User: How does a nanobody grip a surface that mixes charged side chains with aromatic rings and exposed backbone? Burying a charge or a polar group costs it the company of water, so it needs a partner in return. My target is the putative ring-cleaving dioxygenase MhqA, or possibly one domain of it.

Target sequence: MNDLANHPVKLGGVHHAAYRCRDAKETVEWYQRVLGMDYTSAFSEDHVPSTGEYDPYMHVFLDAGNGNILAFFELPNQKDMGRDENTPKWVQHLAFRVASEEELLAAKEHVEGLGIDVLGPTHHGIFKSIYFFDPNGHRVELAADIGTDEQYAELKRVAMPMLDEWSETKKAPRHADWLHEIARKEHNL

Starting nanobody: QVQLQESGGGLVQAGGSLRLSCAASEHSIIFVTVGWFRQAPGKEREFVAAIYLGVGRTYYADSVKGRFTISRDNAKRTQYLQMSSLKPEDTAVYYCAASEIAYDIDDLSRADYWGQGTQVTVSS

Model: The structures and outcomes here are all computed rather than measured, with each effect resting on how a structure predictor rates the interface. Numbering is sequential along each chain, with no antibody scheme.

In the starting model, the binder's Ile30 in CDR1 lies against a largely hydrophobic target patch that includes Leu119, Tyr131, Phe132 and Phe133. Around it, the nanobody forms salt bridges with the target's Arg22, Glu26, Lys89, Glu112 and Asp117. Each variant is compared with the parent sequence, the best design so far.

User: What happens with Tyr103Leu and Asp112Thr, both in CDR3?

Model: The variant ranks worse. The binder's Tyr103 rests on the target's Gly82 and Arg83 and hydrogen-bonds to the latter, while Asp112 pairs with target Lys89. Leucine has no hydroxyl and threonine no charge, which may matter, but the variant's placement is too uncertain to show new contacts.

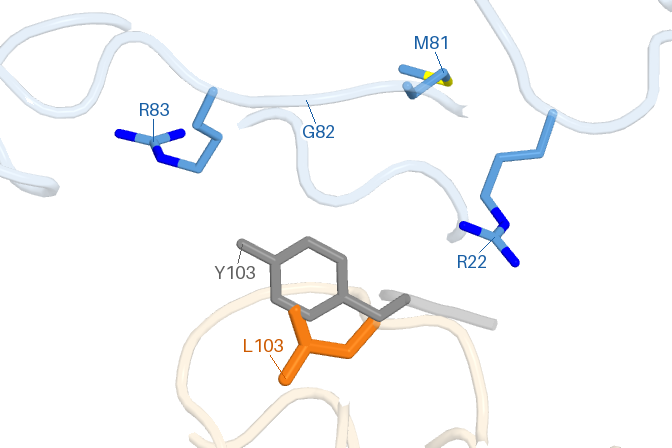
Tyr103Leu near target Arg22, Gly82 and Arg83, with the old side chain gray, the new one orange and target residues blue. Here and below, any dashes link polar atoms that lie close in one sampled model; a bond that most other predictions lack is treated as absent in the text.

User: And His27Tyr in CDR1 with Ala102Asp in CDR3?

Model: This is predicted to bind more weakly, with no reliable docking position. Neither original residue touches the target consistently, so lost contacts don't explain the result.

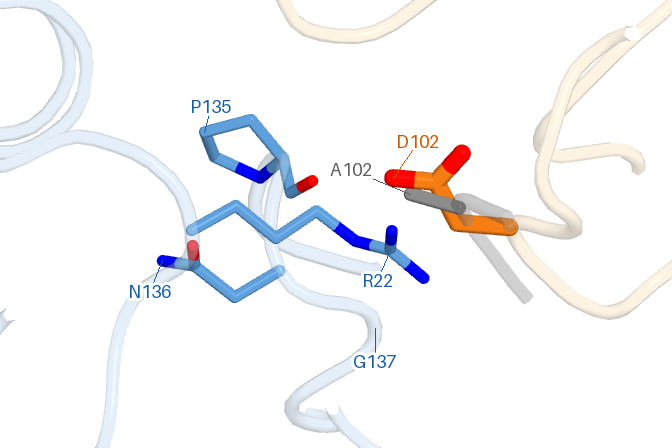
Ala102Asp beside target Arg22, Pro135, Asn136 and Gly137.

User: What about Phe31Arg in CDR1 and Arg57Asn in CDR2?

Model: The modelled interaction gets weaker, and the binding geometry becomes uncertain. Phe31 bonds to target Asp117 through its backbone, which arginine could also do, although replacing the ring might disturb the loop. Asparagine cannot reproduce Arg57's salt bridge with target Glu26. The two effects can't be separated.

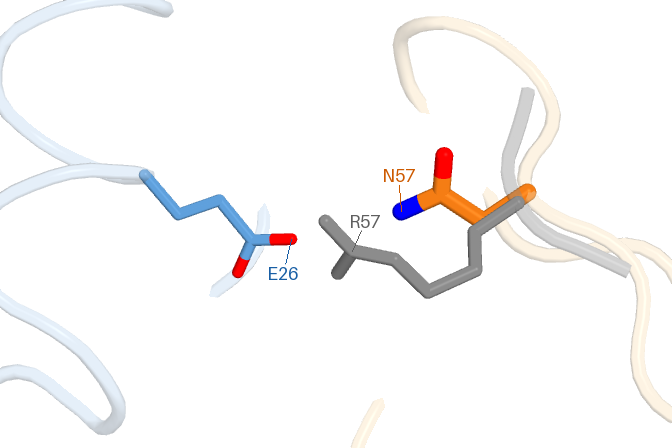
Arg57Asn and target Glu26, with the variant laid onto the parent's pose.

User: How do Ile29Ser in CDR1 and Tyr103Arg fare?

Model: They rank worse, without a dependable model of the complex. Ile29 only grazes target Asp117. Arginine at 103 would put a positive charge where tyrosine meets target Arg83, so repulsion is a possibility.

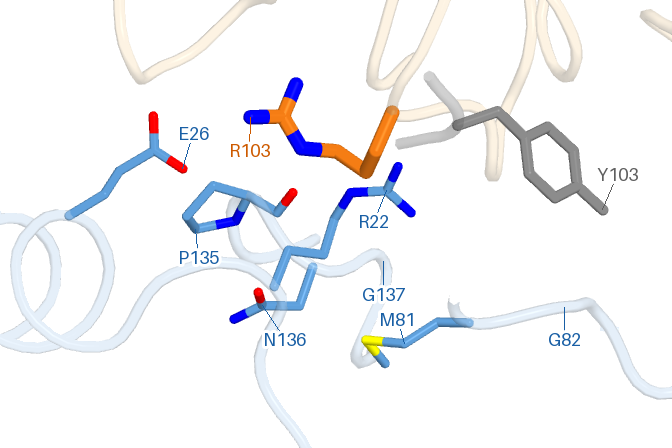
Tyr103Arg near target Arg22, Glu26 and Gly82, with the variant superimposed on the parent's pose.

User: Suppose we combine Val55Leu in CDR2 with Tyr103His.

Model: Predicted binding is weaker, and the new contacts are unresolved. Val55 sits against the target's Glu26 and Pro135, where a longer leucine may fit less well. Histidine keeps a ring at 103 but lacks tyrosine's reach.

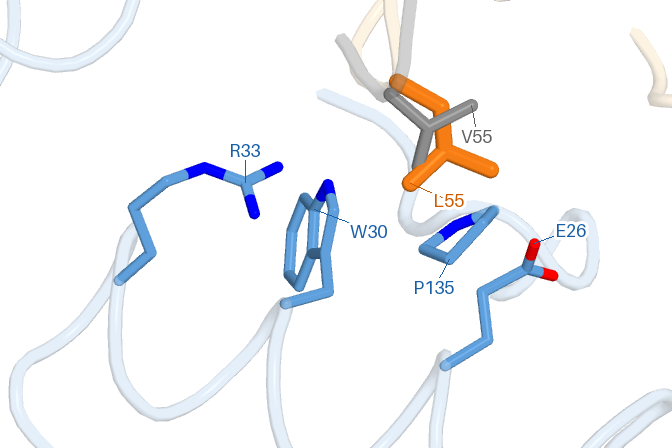
Val55Leu among target Glu26, Trp30, Arg33 and Pro135.

User: What do Leu53Ile and Arg57Ile do to CDR2?

Model: The variant ranks worse and finds no convincing position on the target. Leu53 only brushes target Gly115 and Asp117, and isoleucine moves its branch closer to the backbone. At 57, a hydrocarbon replaces the charged partner of target Glu26. Either could contribute.

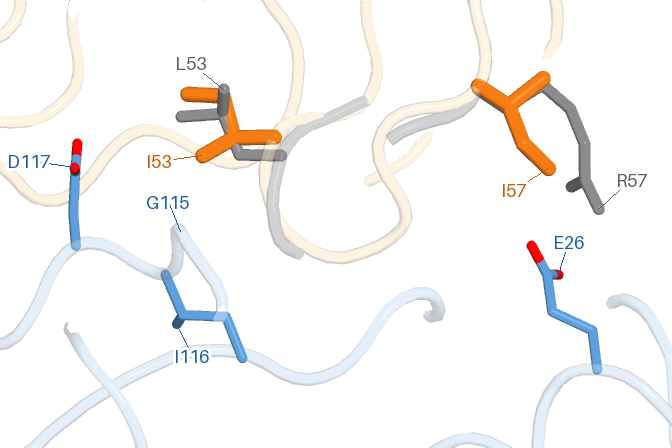
Leu53Ile and Arg57Ile with target Glu26, Gly115 and Asp117.

User: How about Gly54Trp in CDR2 and Arg110Trp in CDR3?

Model: The modelled interaction gets weaker, leaving no trustworthy pose. Gly54 comes close enough for its backbone to hydrogen-bond with target Arg33 and the backbone of Gly115, so there is probably little room for an indole ring. Arg110 has only a glancing contact with target Arg83.

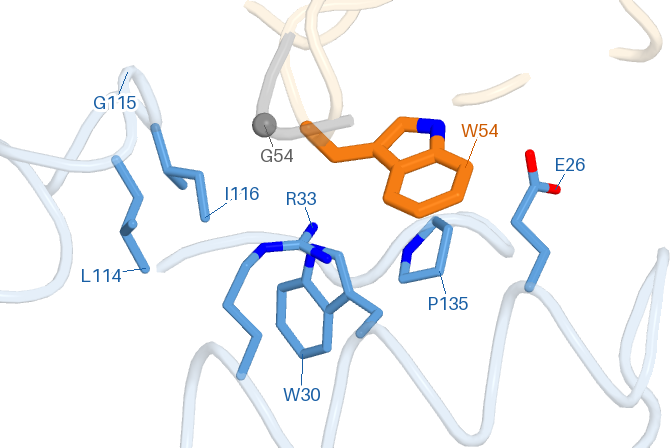
Gly54Trp near target Trp30, Arg33, Gly115 and Pro135.

User: And Glu100Ile with Ala102Gln, in CDR3?

Model: That pair is predicted to bind more weakly. Glu100 lies against target Lys89 and forms a salt bridge that isoleucine cannot make, while Ala102 has no lasting contact. The variant's model is too doubtful to show whether glutamine finds a partner.

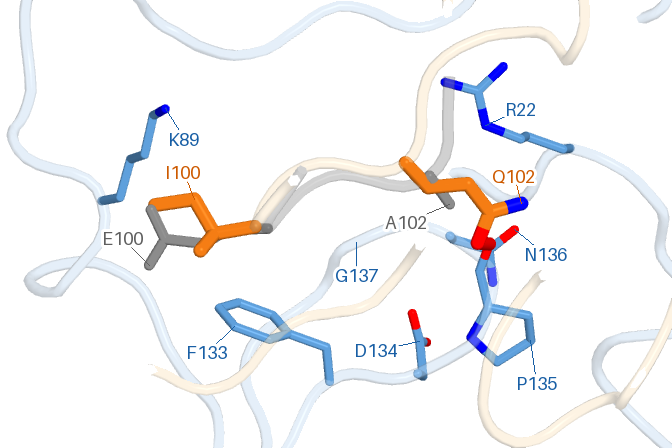
Glu100Ile and Ala102Gln with target Arg22, Lys89, Phe133 and Asn136.

User: What comes of Val32Ile in CDR1 plus Arg57Tyr?

Model: It ranks worse, with an uncertain docking position. Val32 leans on target Phe133, and isoleucine offers similar chemistry with an extra carbon. Tyrosine at 57 gives up the charge pairing with target Glu26, though that isn't established as the cause.

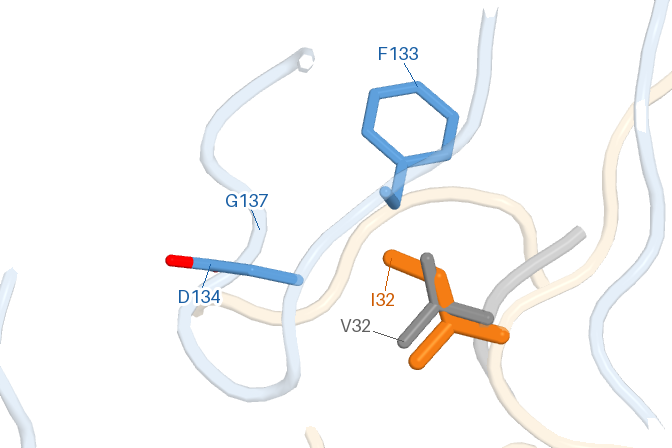
Val32Ile beside target Phe133, Asp134 and Gly137.

User: What if Ser28Met in CDR1, Leu53Asn, Arg57Tyr and Ala102Arg come together?

Model: Predicted binding is weaker, and no clear pose emerges. In the parent sequence, Ser28 skims target Leu119, Leu53 skims Gly115 and Asp117, and Ala102 has no consistent partner. Arg57's bridge to target Glu26 is the only firm contact at stake, but with four mutations the cause stays open.

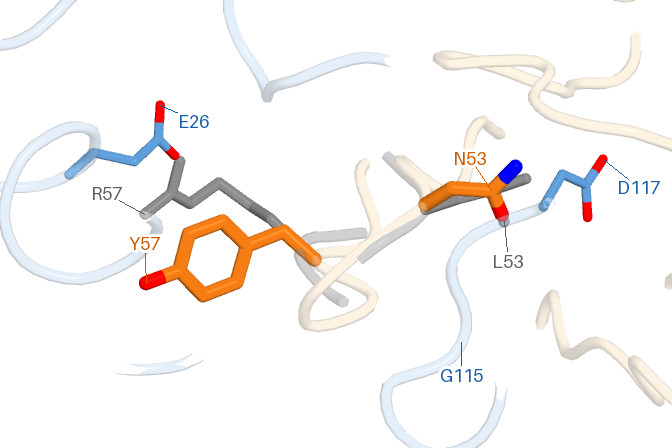
Arg57Tyr and Leu53Asn with target Glu26, Gly115 and Asp117, the variant overlaid on the parent's pose.

User: What about Tyr52Glu and Gly54Ser in CDR2?

Model: This variant is predicted to bind far more tightly, and it becomes the parent sequence. Tyr52 has no steady contact, whereas Glu52 forms a salt bridge with target Arg22. Position 54 exchanges its backbone bonds to target Arg33 and Gly115 for one to Trp30, and the serine nestles against Pro135. A complementary charge and a small polar side chain both seem to suit this area, though neither can take the credit alone.

Contacts shift elsewhere too. The binder's His27 now meets target Leu119 and the backbone of Val118, and framework Asn74 bonds to the backbone of target Glu112. Framework Arg77 loses its bridge to that glutamate, and Ile30 leaves target Val118.

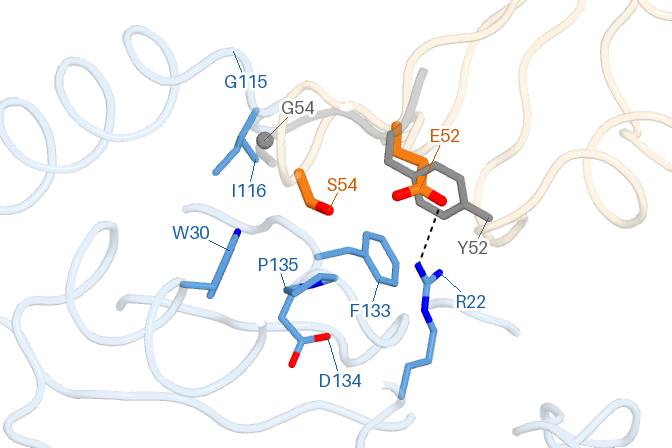
Gly54Ser and Tyr52Glu with target Arg22, Trp30, Gly115 and Pro135.

User: From there, what do Ser28Phe and Tyr103Ala do?

Model: They rank far worse. In this parent sequence, Tyr103 lies against the target's Arg22, Asn136 and Gly137, with a backbone hydrogen bond to Arg22. Alanine keeps none of that. Phe28 only grazes target Leu119, as serine does, and the neighboring His27 loses its packing there. Removing the tyrosine is a plausible cause, but the phenylalanine may also play a part.

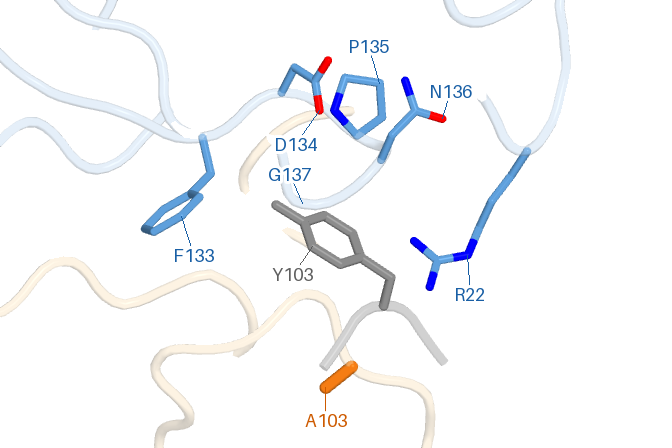
Tyr103Ala near target Arg22, Asn136 and Gly137.

User: How do Ile29Val, Val32Ile, Ile101Thr and Ala102Leu work out together?

Model: The modelled interaction gets stronger, and all four are carried forward. The clearest change is in CDR3, where Leu102 packs against target Arg22, Asn136 and Gly137, a surface alanine doesn't hold. Thr101 retains the contacts with target Arg83 and Lys89, Ile32 stays on Phe133, and Val29 remains peripheral.

The binder's Ser54 also gains hydrogen bonds to the backbone of target Phe133 and Asp134. Against that, Tyr103 loses its backbone bond to target Arg22, and Asp104 sits near the like-charged target Asp80. Leucine's added packing may explain the gain, but it isn't isolated.

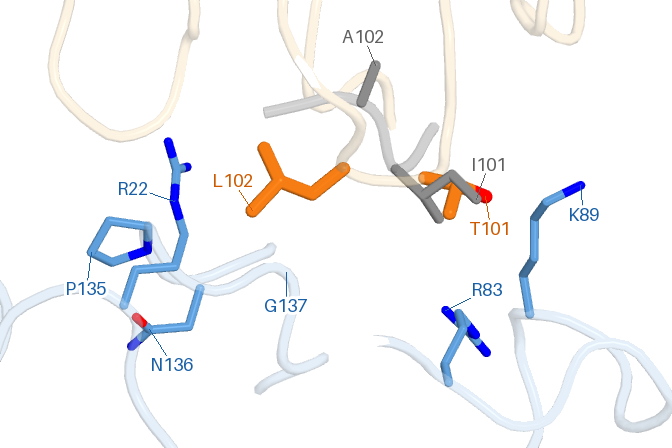
Ala102Leu and Ile101Thr with target Arg22, Arg83, Lys89 and Asn136.

User: And Ile32Arg, Glu100Gln, Leu102Arg and Asp112Gln?

Model: The variant is predicted to bind far more weakly. Arg102 still touches target Arg22 and Asn136, but it loses Gly137 and brings a positive charge up to Arg22, which probably repels it. Arg32 keeps the contact with target Phe133 and adds Gly137 and a bond to Pro135's backbone, evidently without compensating.

Both glutamines only brush target Lys89, where Glu100 packs and Asp112 forms a salt bridge in the parent sequence. The binder's Ser54 also loses its bonds to the target's 133–134 backbone.

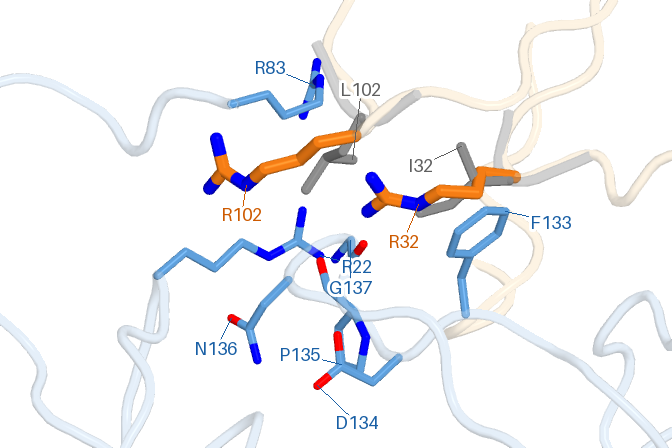
Leu102Arg and Ile32Arg among target Arg22, Phe133, Pro135 and Gly137.

User: What about Ser54Arg with Leu102Phe?

Model: It ranks far worse, and the complex can no longer be placed with confidence. Ser54 is tucked against target Asp134 and Pro135, bonding to nearby backbone and to Trp30. Arginine is probably too large for that space, consistent with the earlier tryptophan variant. A rigid phenyl ring may also fit less well than leucine against target Arg22, Asn136 and Gly137.

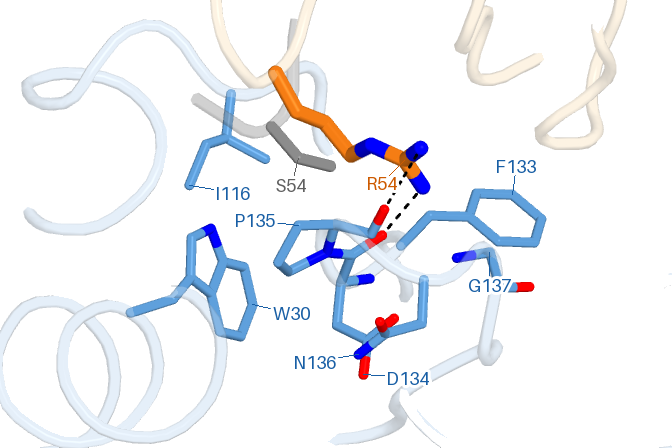
Ser54Arg near target Trp30, Phe133, Asp134 and Pro135.

User: How do Arg57Lys and Asp112Ser compare?

Model: Predicted binding is about the same, so the parent sequence stays. Neither new residue holds a contact: the salt bridges to target Glu26 and Lys89 both go, and Leu102 slips off target Arg22. Arg57's unfavorable closeness to Arg22 also disappears, which may offset some of the loss. These bridges therefore look dispensable here, a reason for caution in blaming them for earlier results.

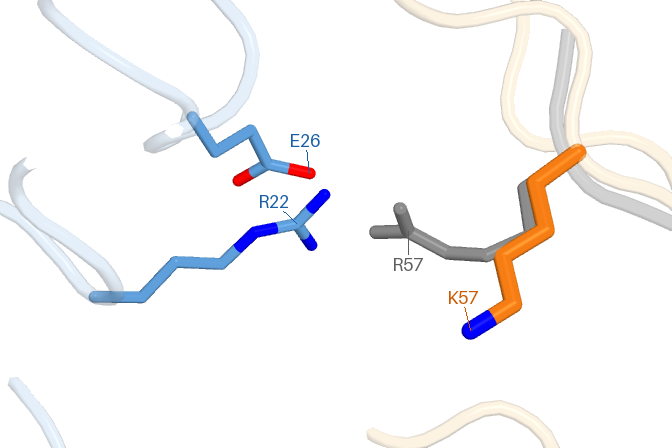
Arg57Lys with target Arg22 and Glu26.

User: What happens with Ser28Thr and, in CDR3, Leu108Phe?

Model: This ranks better and becomes the parent sequence. Thr28 grazes target Leu119 just as serine does, and neither residue at 108 stays in touch with the target. The contacts don't explain the gain, though an effect on loop shape is conceivable.

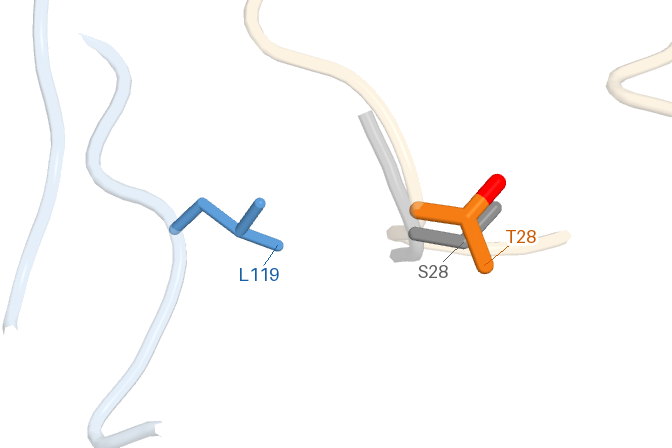
Ser28Thr beside target Leu119.

User: And Val55Leu with Asp112Gly?

Model: The modelled interaction gets weaker, so neither is kept. Leu55 meets target Glu26 and Pro135 as valine does, but Glu52 loses its bridge to target Arg22, and Ser54 its bonds to the 133–134 backbone. Gly112 gives up the bridge to target Lys89, while Thr101 gains packing there.

Since the Ser112 variant loses that bridge with little effect, I suspect the larger leucine displaces CDR2. Glycine could also loosen CDR3.

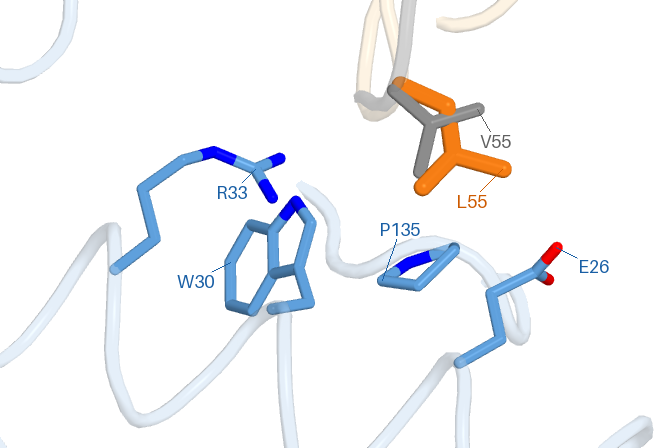
Val55Leu with target Glu26, Trp30, Arg33 and Pro135.

User: Which design comes out best overall?

Model: The one carrying Ser28Thr, Ile29Val, Val32Ile, Tyr52Glu, Gly54Ser, Ile101Thr, Ala102Leu and Leu108Phe. It ranks far better than the start and has a confidently predicted interface, although whether it really binds is unknown.

Its sequence is: QVQLQESGGGLVQAGGSLRLSCAASEHTVIFITVGWFRQAPGKEREFVAAIELSVGRTYYADSVKGRFTISRDNAKRTQYLQMSSLKPEDTAVYYCAASETLYDIDDFSRADYWGQGTQVTVSS

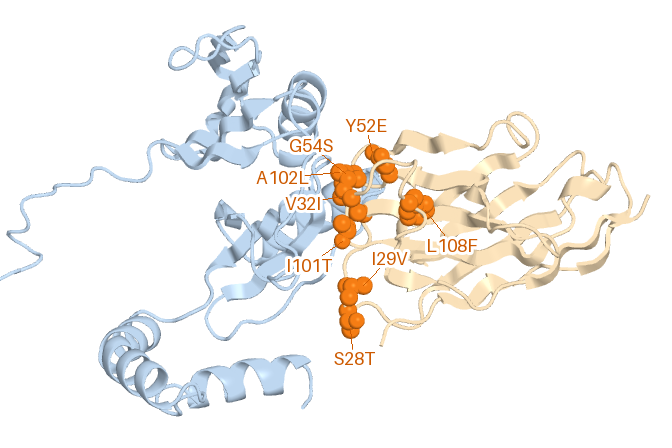
The whole final complex, with the target pale blue, the binder pale orange and side chains that differ from the start as orange spheres.

User: So what does this target want from a binder?

Model: The predictions favor hydrophobic CDR1 side chains on the target's nonpolar patch: Ile30 against Leu119 and residues 131–133, and Ile32 against Phe133. Target Asp117 is met by the binder's His27, the backbone of Phe31 and framework Arg72 and Arg77. Ile30 and those arginines are never varied, so their importance is inferred from the models.

In CDR2, the predictions favor an acid at 52 facing target Arg22, a small hydrogen-bonding residue at 54 beside the target's 133–135 backbone, and compact valine at 55. In CDR3, they favor leucine at 102 against target Arg22, Asn136 and Gly137, with Glu100 and Thr101 meeting target Lys89. Tyr103 is worth keeping: it has no steady contact in the final model, yet every variant replacing it ranks worse.

Since the mutations always come in groups, the warnings are inferences too. The predictions disfavor bulk at 54 or 55 and positive charge at 102, close to target Arg22. They also suggest that a salt bridge's presence says little about its worth, as those from binder positions 57 and 112 can be lost together with little predicted change.